# Minibinder design review: the antitoxin SocA-like Panacea domain-containing protein

The target is the antitoxin SocA-like Panacea domain-containing protein from Flavobacteriales.

Target sequence: MYNCFDIAKELLKFAKEDAVHMGTMKLLKLTYISHGYYLGFKGKPLFSNEVQAWKYGPVIPELYHVTKRFGSRSVDLEIVNLYSENNLNETDKKFLKIIWNNYKKYNGLQLSSKTHEKNTPWDLVYNKVHYKTIDNSVIEEYYKKIISDRKQHAA

Starting binder sequence: MTLKEINEILDKLVSEVEKEKNPKIIQERFDILISILDGVLIDNLGSDDPTFDDIWKQFLRLIRVMQ

Here is the predicted structure of the unmutated complex.
């Protein structure tokens, strides 16, 4: 099991390879979405860090606090690397690359909107009084449904 | 710049995009709007400030235009 910075580091490498701009919001949401699909496909967490339901969407607080200084500017790979503890193995890197290729076209705002929609894990957990952990089981159930729905409609 | 001033700028720019027909001008406005919103949203993800609710509404308007 990785930490969220191991995942963010790899996503930043993909963005550099593809000459795609990677601001803070896009990085945060892609890291979350990758964790969601890993839960849905593999039945286990991609990273150990907590995901919380904040007013305006799901947030990985540890990743947010380290990267928020970059705002809309490109997130510095060297800063993220200081917090990364492990490299992804080749299987997990391939998995993450598939997610990247499907989502790299979306900007941070589009990704934020997708994760804030009705019936998402965020919507099911959000409480105005207290920020709550979005349990992996809630995330897993949602992404299993998305995967199943896509298989049903695939031609 | 205050959140109120940012919201006034966003409201004007989003309104211009909603009415604009020239694809090049639309794209230039999107780039500006994306930069402003991305930064403001990052700074305020945990905020209870009611003015940010107005900014969130501008964000939703922009997403609708991008569809």
């Amino acid at each position: 099991m990785y930490n969220c910075f191991d995942i963010a580091k790899e996503l930043l490498k993909f963005a550099k390879e593809d000459a795609v701009h990677m601001g803070t919001m896009k990085l945060l949401k892609l890291t979350y979405i990758s964790h969601g699909y890993y839960l849905g496909f593999k039945g286990k967490p991609l990273f150990s860090n907590e995901v919380q339901a904040w007013k305006y969407g799901p947030v990985i607080p540890e990743l947010y606090h380290v990267t928020k200084r970059f705002g809309s500017r490109s997130v510095d790979l060297e800063i993220v690397n200081l917090y990364s503890e492990n490299n992804l193995n080749e299987t997990d890197k391939k998995f993450l690359k598939i997610i990247w290729n499907n989502y790299k076209k979306y900007n941070g705002l589009q990704l934020s909107s997708k994760t804030h929609e009705k019936n998402t894990p965020w919507d099911l957990v959000y409480n105005k009084v207290h920020y709550k952990t979005i349990d992996n089981s809630v995330i897993e159930e949602y992404y299993k449904k998305i995967i199943s729905d896509r298989k049903q409609h695939a031609a | 710049m205050t959140l109120k001033e940012i919201n006034e700028i966003l409201d004007k720019l989003v309104s211009e995009v909603e009415k604009e027909k020239n694809p090049k001008i639309i794209q230039e406005r999107f780039d500006i709007l994306i930069s402003i919103l991305d930064g403001v949203l990052i700074d305020n993800l945990g905020s209870d400030d009611p003015t940010f609710d107005d900014i969130w509404k501008q964000f939703l308007r922009l997403i609708r235009v991008m569809q």

All structures and binding effects here are computed rather than measured, so they may be mistaken.

## Step 1: Ile42→Val

The binder change Ile42→Val is expected to help, and it enters the parent sequence, the best design so far. In helix 2, Ile42 rests against target Thr24, Met25 and Lys68 and makes a backbone hydrogen bond to target Tyr64. Valine keeps all of this and also meets target Gly71. It has the same branched shape with one carbon fewer, which probably lets it settle more easily into a tight site.

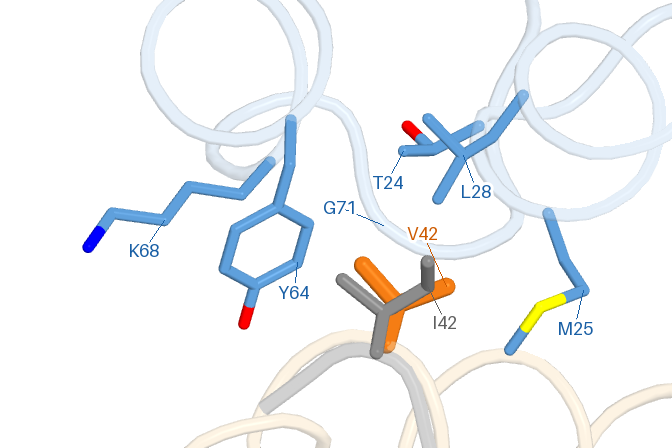
Ile42→Val among target Thr24, Met25, Tyr64, Lys68 and Gly71, with the old side chain gray, the new one orange and target residues blue. Each close-up shows one of several predicted models, with close polar atoms joined by dashes; the text counts only contacts that most of the models share.

## Step 2: Ile63→Ala

Predicted affinity is about the same with Ile63→Ala, so the parent sequence stands. Ile63, in helix 3, lies against target Leu109, Gln110 and Ser113. Alanine only grazes Leu109 and Ser113, and binder Leu41 also loses touch with Leu109. Since so much contact goes at no clear cost, the isoleucine's hydrophobic bulk seems to contribute little.

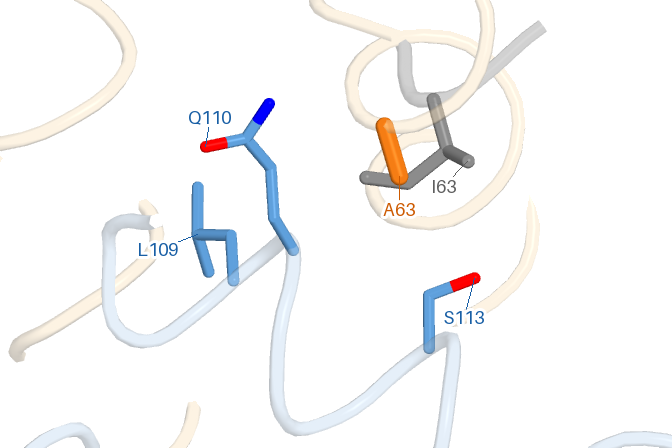
Ile63→Ala beside target Leu109, Gln110 and Ser113.

## Step 3: Leu45→Val

Leu45→Val leaves predicted affinity essentially unchanged and is not kept. From the loop after helix 2, Leu45 touches target Met25, Trp54 and Tyr64. Valine adds target Tyr56 and Val59, and both it and binder Asp53 gain backbone hydrogen bonds to Tyr56. However, binder Phe59, Ile63 and Met66 lose target Ser112, Ser113 and Gln110, respectively. Gains near the loop may be offset by losses along helix 3.

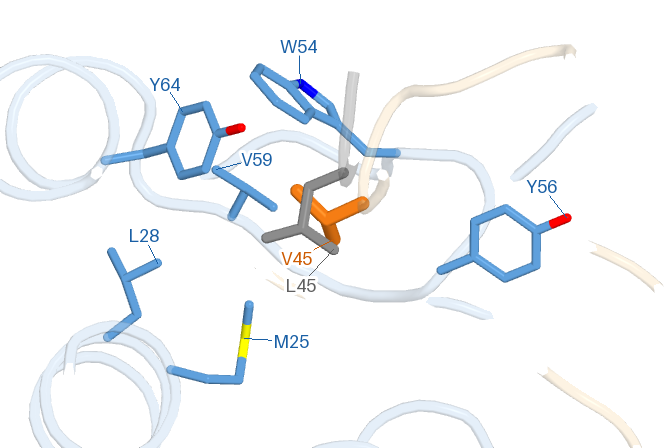
Leu45→Val with target Met25, Trp54, Tyr56, Val59 and Tyr64.

## Step 4: Gly39→Lys

Gly39→Lys is expected to hurt, and glycine stays. This helix 2 position only brushes target Ser72 with either residue. Lysine brings length and positive charge without finding a partner, but the contacts do not explain the decline.

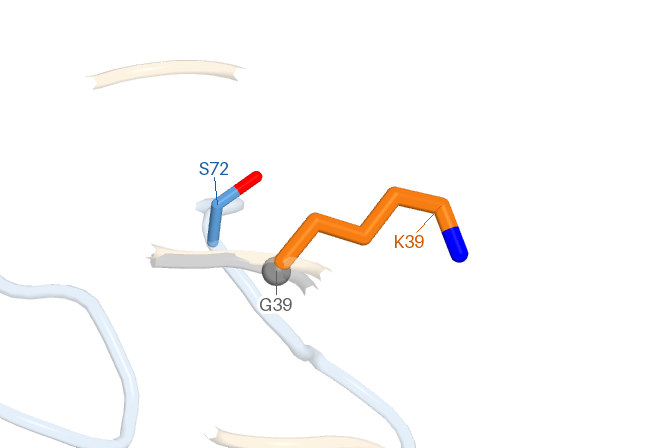
Gly39→Lys near target Ser72.

## Step 5: Leu62→Gly

With Leu62→Gly, predicted affinity is lower, and the change is dropped. Leu62 in helix 3 has only a glancing contact with target Leu109. Glycine makes no lasting contact, and binder Phe59 loses target Ser112. Because glycine favors helices much less than leucine does, the cost may come from a less stable helix 3.

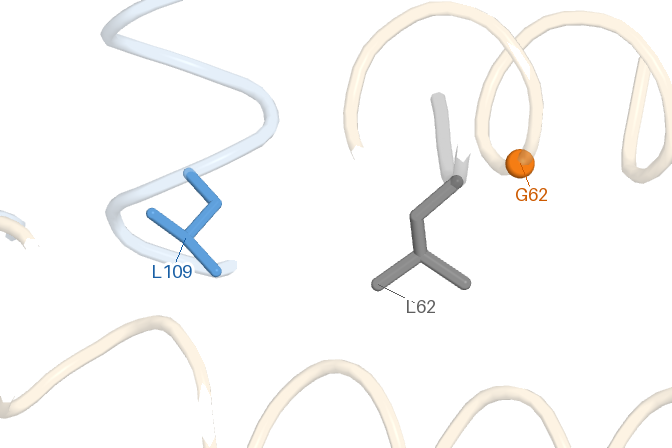
Leu62→Gly near target Leu109.

## Step 6: Val42→Phe

Val42→Phe is expected to hurt badly, so the parent sequence keeps valine. Valine fits among target Thr24, Met25, Lys68 and Gly71, whereas the phenylalanine variant cannot be placed reliably on the target. A rigid ring is probably too large for a site that already prefers valine to isoleucine.

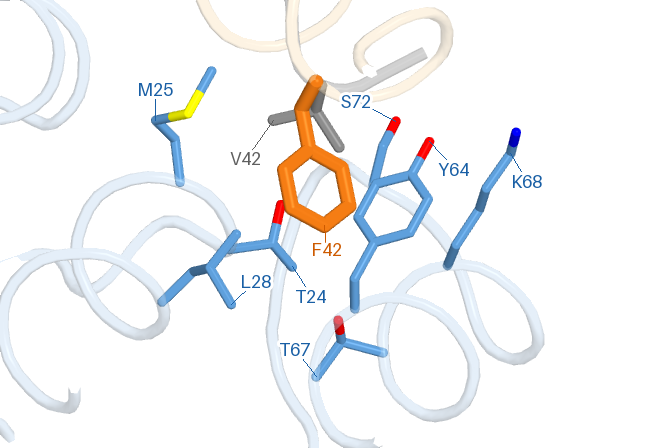
Val42→Phe with target Thr24, Met25, Leu28, Tyr64 and Lys68.

## Step 7: Asp38→Thr + Val42→His

Predicted affinity is far lower for Asp38→Thr + Val42→His, and neither change is retained. In the parent's helix 2, Asp38 touches target Ser72, and Val42 fills the site by target Met25 one turn along. The variant has no dependable bound arrangement. Histidine's larger, polar ring could crowd that site, but its effect cannot be separated from the loss of the aspartate.

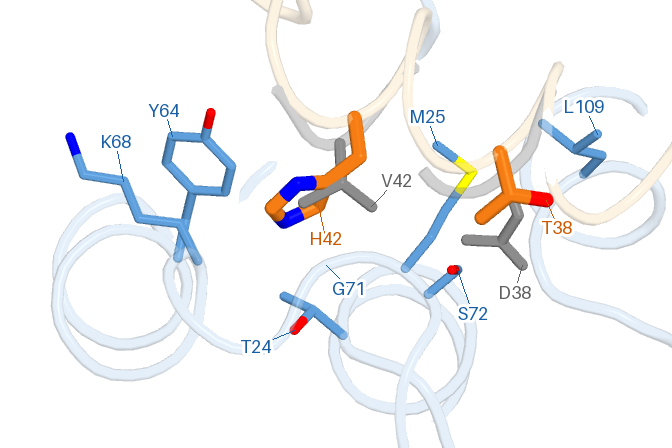
Asp38→Thr + Val42→His with target Thr24, Met25, Tyr64, Lys68, Ser72 and Leu109.

## Step 8: Val42→Trp

Val42→Trp lowers predicted affinity sharply and is set aside. Valine's close fit and its backbone hydrogen bond to target Tyr64 give way to a complex too uncertain to interpret. Tryptophan is the largest side chain, and its result supports the inference that room here is limited.

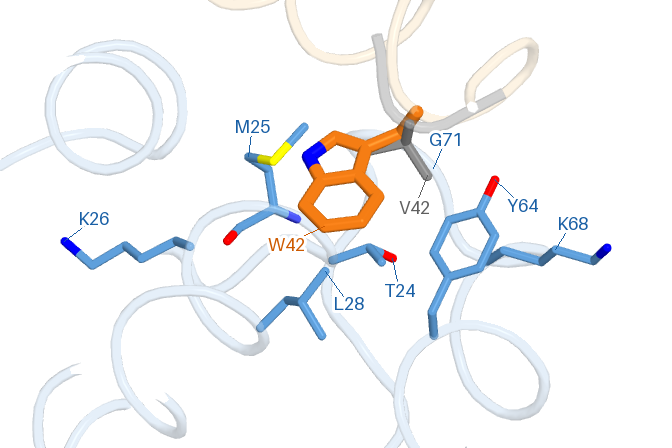
Val42→Trp, overlaid on the parent's pose, with target Thr24, Met25, Lys26, Tyr64 and Lys68.

## Step 9: Met66→Arg

The change Met66→Arg is expected to hurt and is not carried forward. Near the end of helix 3, methionine leans on target Gln110, while arginine finds no stable partner. Binder Phe59 also loses target Ser112 and Ser113, and binder Ile63 loses target Leu109. Replacing a hydrophobic side chain with a charged one appears to loosen this stretch of the helix from the target.

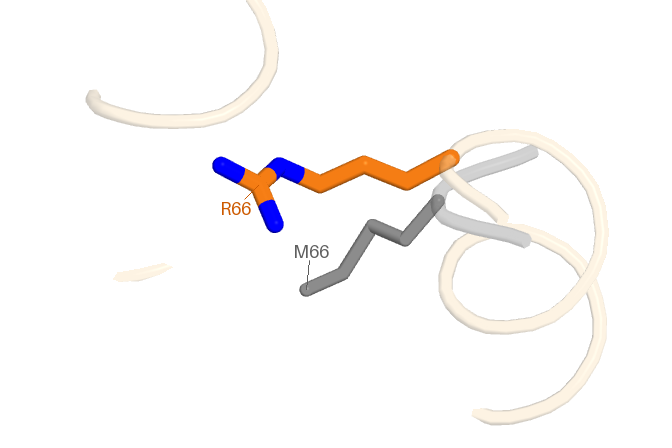
Met66→Arg, with the parent binder overlaid on the new pose and no target residue near enough to draw.

## Step 10: Leu37→Ile

Predicted affinity is higher with Leu37→Ile, which joins the parent sequence. Both side chains reach from helix 2 to target Leu109, so the differences lie elsewhere. Binder Asp38 gains contact with Leu109, and binder Phe52 and Asp53 gain backbone hydrogen bonds to target Tyr56. Meanwhile binder Leu41, Val42 and Phe59 lose target Leu109, Lys68 and Ser112, respectively. Moving the side chain's branch nearer the backbone may shift the binder into a better overall fit.

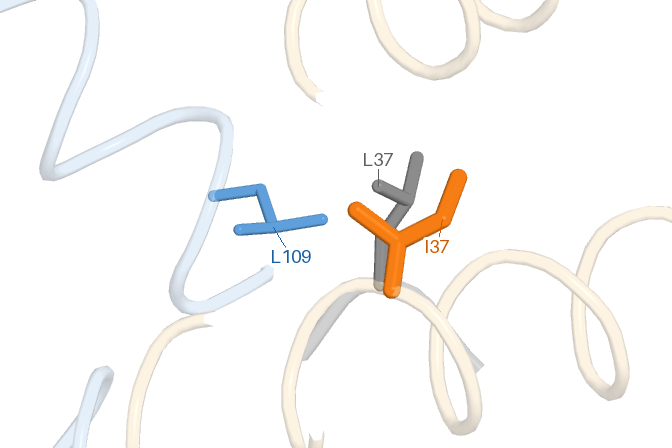
Leu37→Ile beside target Leu109.

## Step 11: Ile34→Phe

Ile34→Phe is expected to hurt considerably, so isoleucine remains. Either residue at this helix 2 position touches target Asn107 and Leu109, and the only contact lost is between binder Phe59 and target Gln110. The ring may fit less comfortably than a compact aliphatic group, though the contacts hardly account for so large a drop.

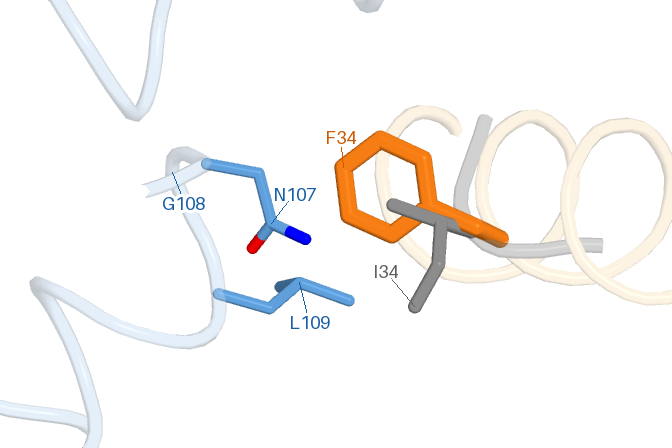
Ile34→Phe with target Asn107, Gly108 and Leu109.

## Step 12: Asp38→Arg + Asn44→Gln

Together, Asp38→Arg + Asn44→Gln give much lower predicted affinity and are discarded. In the parent's helix 2, Asp38 sits against target Ser72 and Leu109, while Asn44 just reaches target Tyr64. No trustworthy placement emerges for the variant. Arginine reverses the charge and adds bulk, making it the more drastic change chemically, but either could contribute.

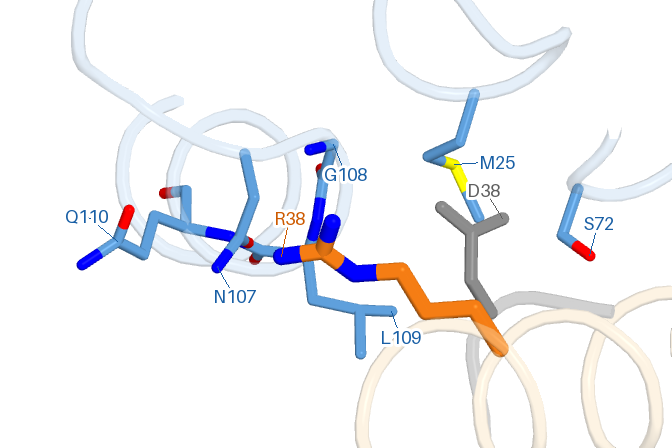
Asp38→Arg, overlaid on the parent's pose, with target Met25, Ser72, Asn107 and Leu109.

## Step 13: Ile34→Ser + Asp38→His

Ile34→Ser + Asp38→His is expected to hurt severely, leaving the parent sequence as it is. The original helix 2 residues together span target Asn107, Leu109 and Ser72, and without them the binder's position is uncertain. Serine removes hydrophobic surface and histidine puts a ring in place of a small acid, so either or both may be responsible.

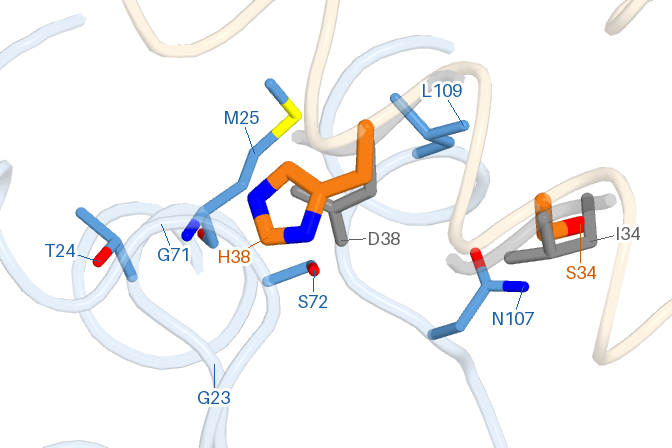
Ile34→Ser + Asp38→His with target Met25, Gly71, Ser72, Asn107 and Leu109.

## Step 14: Trp56→Ser

Predicted affinity is far lower after Trp56→Ser, and tryptophan is retained. Binder Trp56, in helix 3, spreads across target Tyr56, Ser112, Ser113 and His116. With serine, no convincing complex is modelled. The broad ring probably acts as an anchor between a target loop and helix, a span that serine cannot cover.

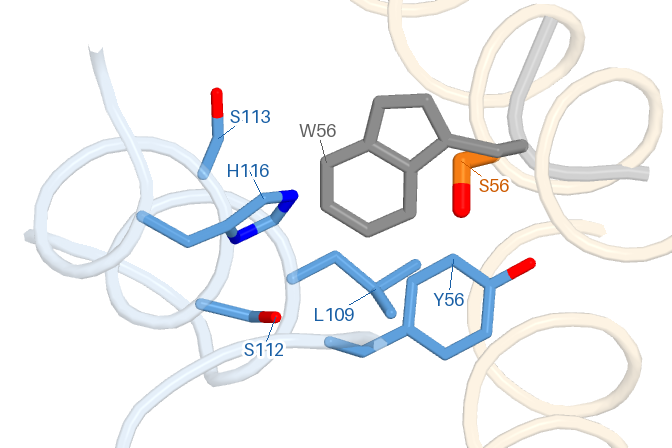
Binder Trp56→Ser with target Tyr56, Leu109, Ser112, Ser113 and His116.

## Step 15: Phe30→Tyr

Phe30→Tyr is expected to help greatly and becomes part of the parent sequence. In helix 2, phenylalanine merely skims target Asn107, whereas tyrosine forms a hydrogen bond with it. Binder Leu41 also gains target Tyr56, and binder Val42 recovers target Lys68. The added hydroxyl likely gives the asparagine's amide a polar partner while preserving the ring's shape.

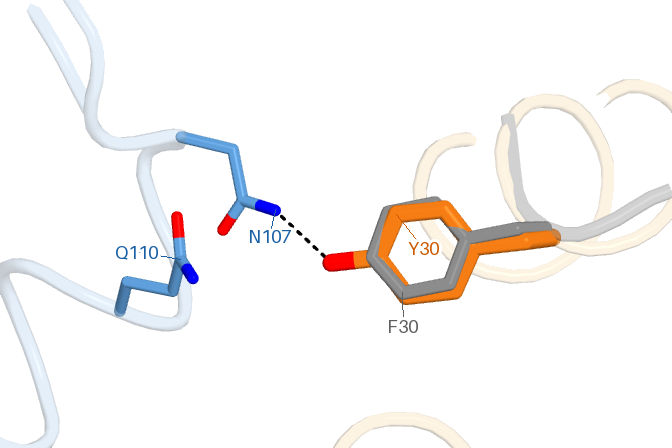
Phe30→Tyr beside target Asn107 and Gln110.

## Step 16: Phe52→Ile + Ile63→Glu

With Phe52→Ile + Ile63→Glu, predicted affinity is higher, and both helix 3 changes are kept. Ile52 still touches target Tyr56 but lacks the backbone hydrogen bond that Phe52 makes. Glu63 keeps the isoleucine's contact with target Gln110 and adds a hydrogen bond, and binder Tyr30 now bonds to Gln110 too. This polar network is a plausible source of the gain, although neither change is tested alone.

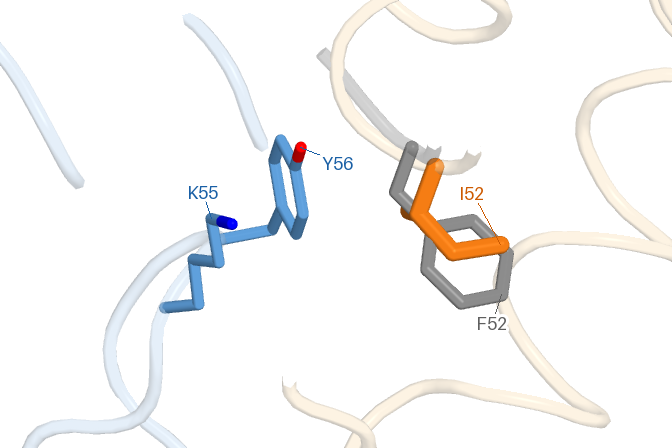
Phe52→Ile beside target Lys55 and Tyr56.

## The resulting design

The best design overall comes from step 16 and carries Phe30→Tyr + Leu37→Ile + Ile42→Val + Phe52→Ile + Ile63→Glu. Its predicted affinity is far higher than that of the starting binder, and its interface is modelled with confidence.

Final binder sequence: MTLKEINEILDKLVSEVEKEKNPKIIQERYDILISIIDGVLVDNLGSDDPTIDDIWKQFLRLERVMQ

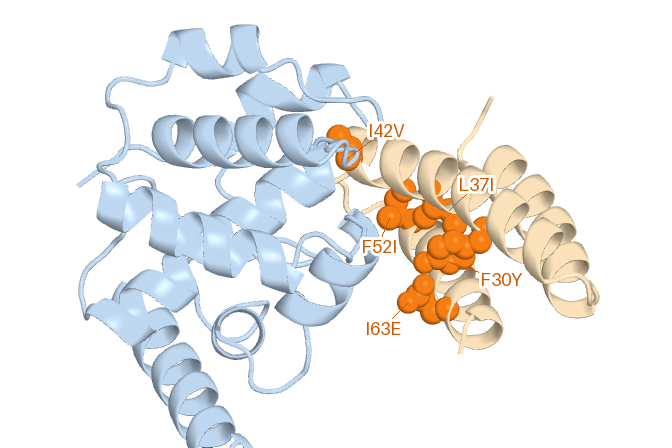
The whole final complex, with the target pale blue, the binder pale orange and side chains that differ from the start as orange spheres.

## What this target wants from a binder

The predictions favor compact hydrophobic side chains along binder helix 2, with Ile34 and Ile37 against target Leu109 and Val42 in the site around target Met25. In helix 3 they favor a large aromatic residue, Trp56, between target Tyr56 and His116. Binder Phe59 also covers target Leu109, and binder Asp53 forms a salt bridge with target Lys55 and hydrogen bonds with target Tyr56, though neither position is varied.

Near target Asn107 and Gln110, the predictions favor hydrogen-bonding partners. The evidence is clearest for binder Tyr30, while Glu63 is supported only together with Ile52. Binder position 45 accepts leucine or valine against target Trp54 and Tyr64.

The binder changes the predictions most disfavor are bulky rings at positions 34 and 42 and the loss of Trp56, followed by lysine at 39, glycine at 62 and arginine at 66. Keeping Asp38 is the cautious choice: every variant replacing it has much lower predicted affinity, although each also carries a second change.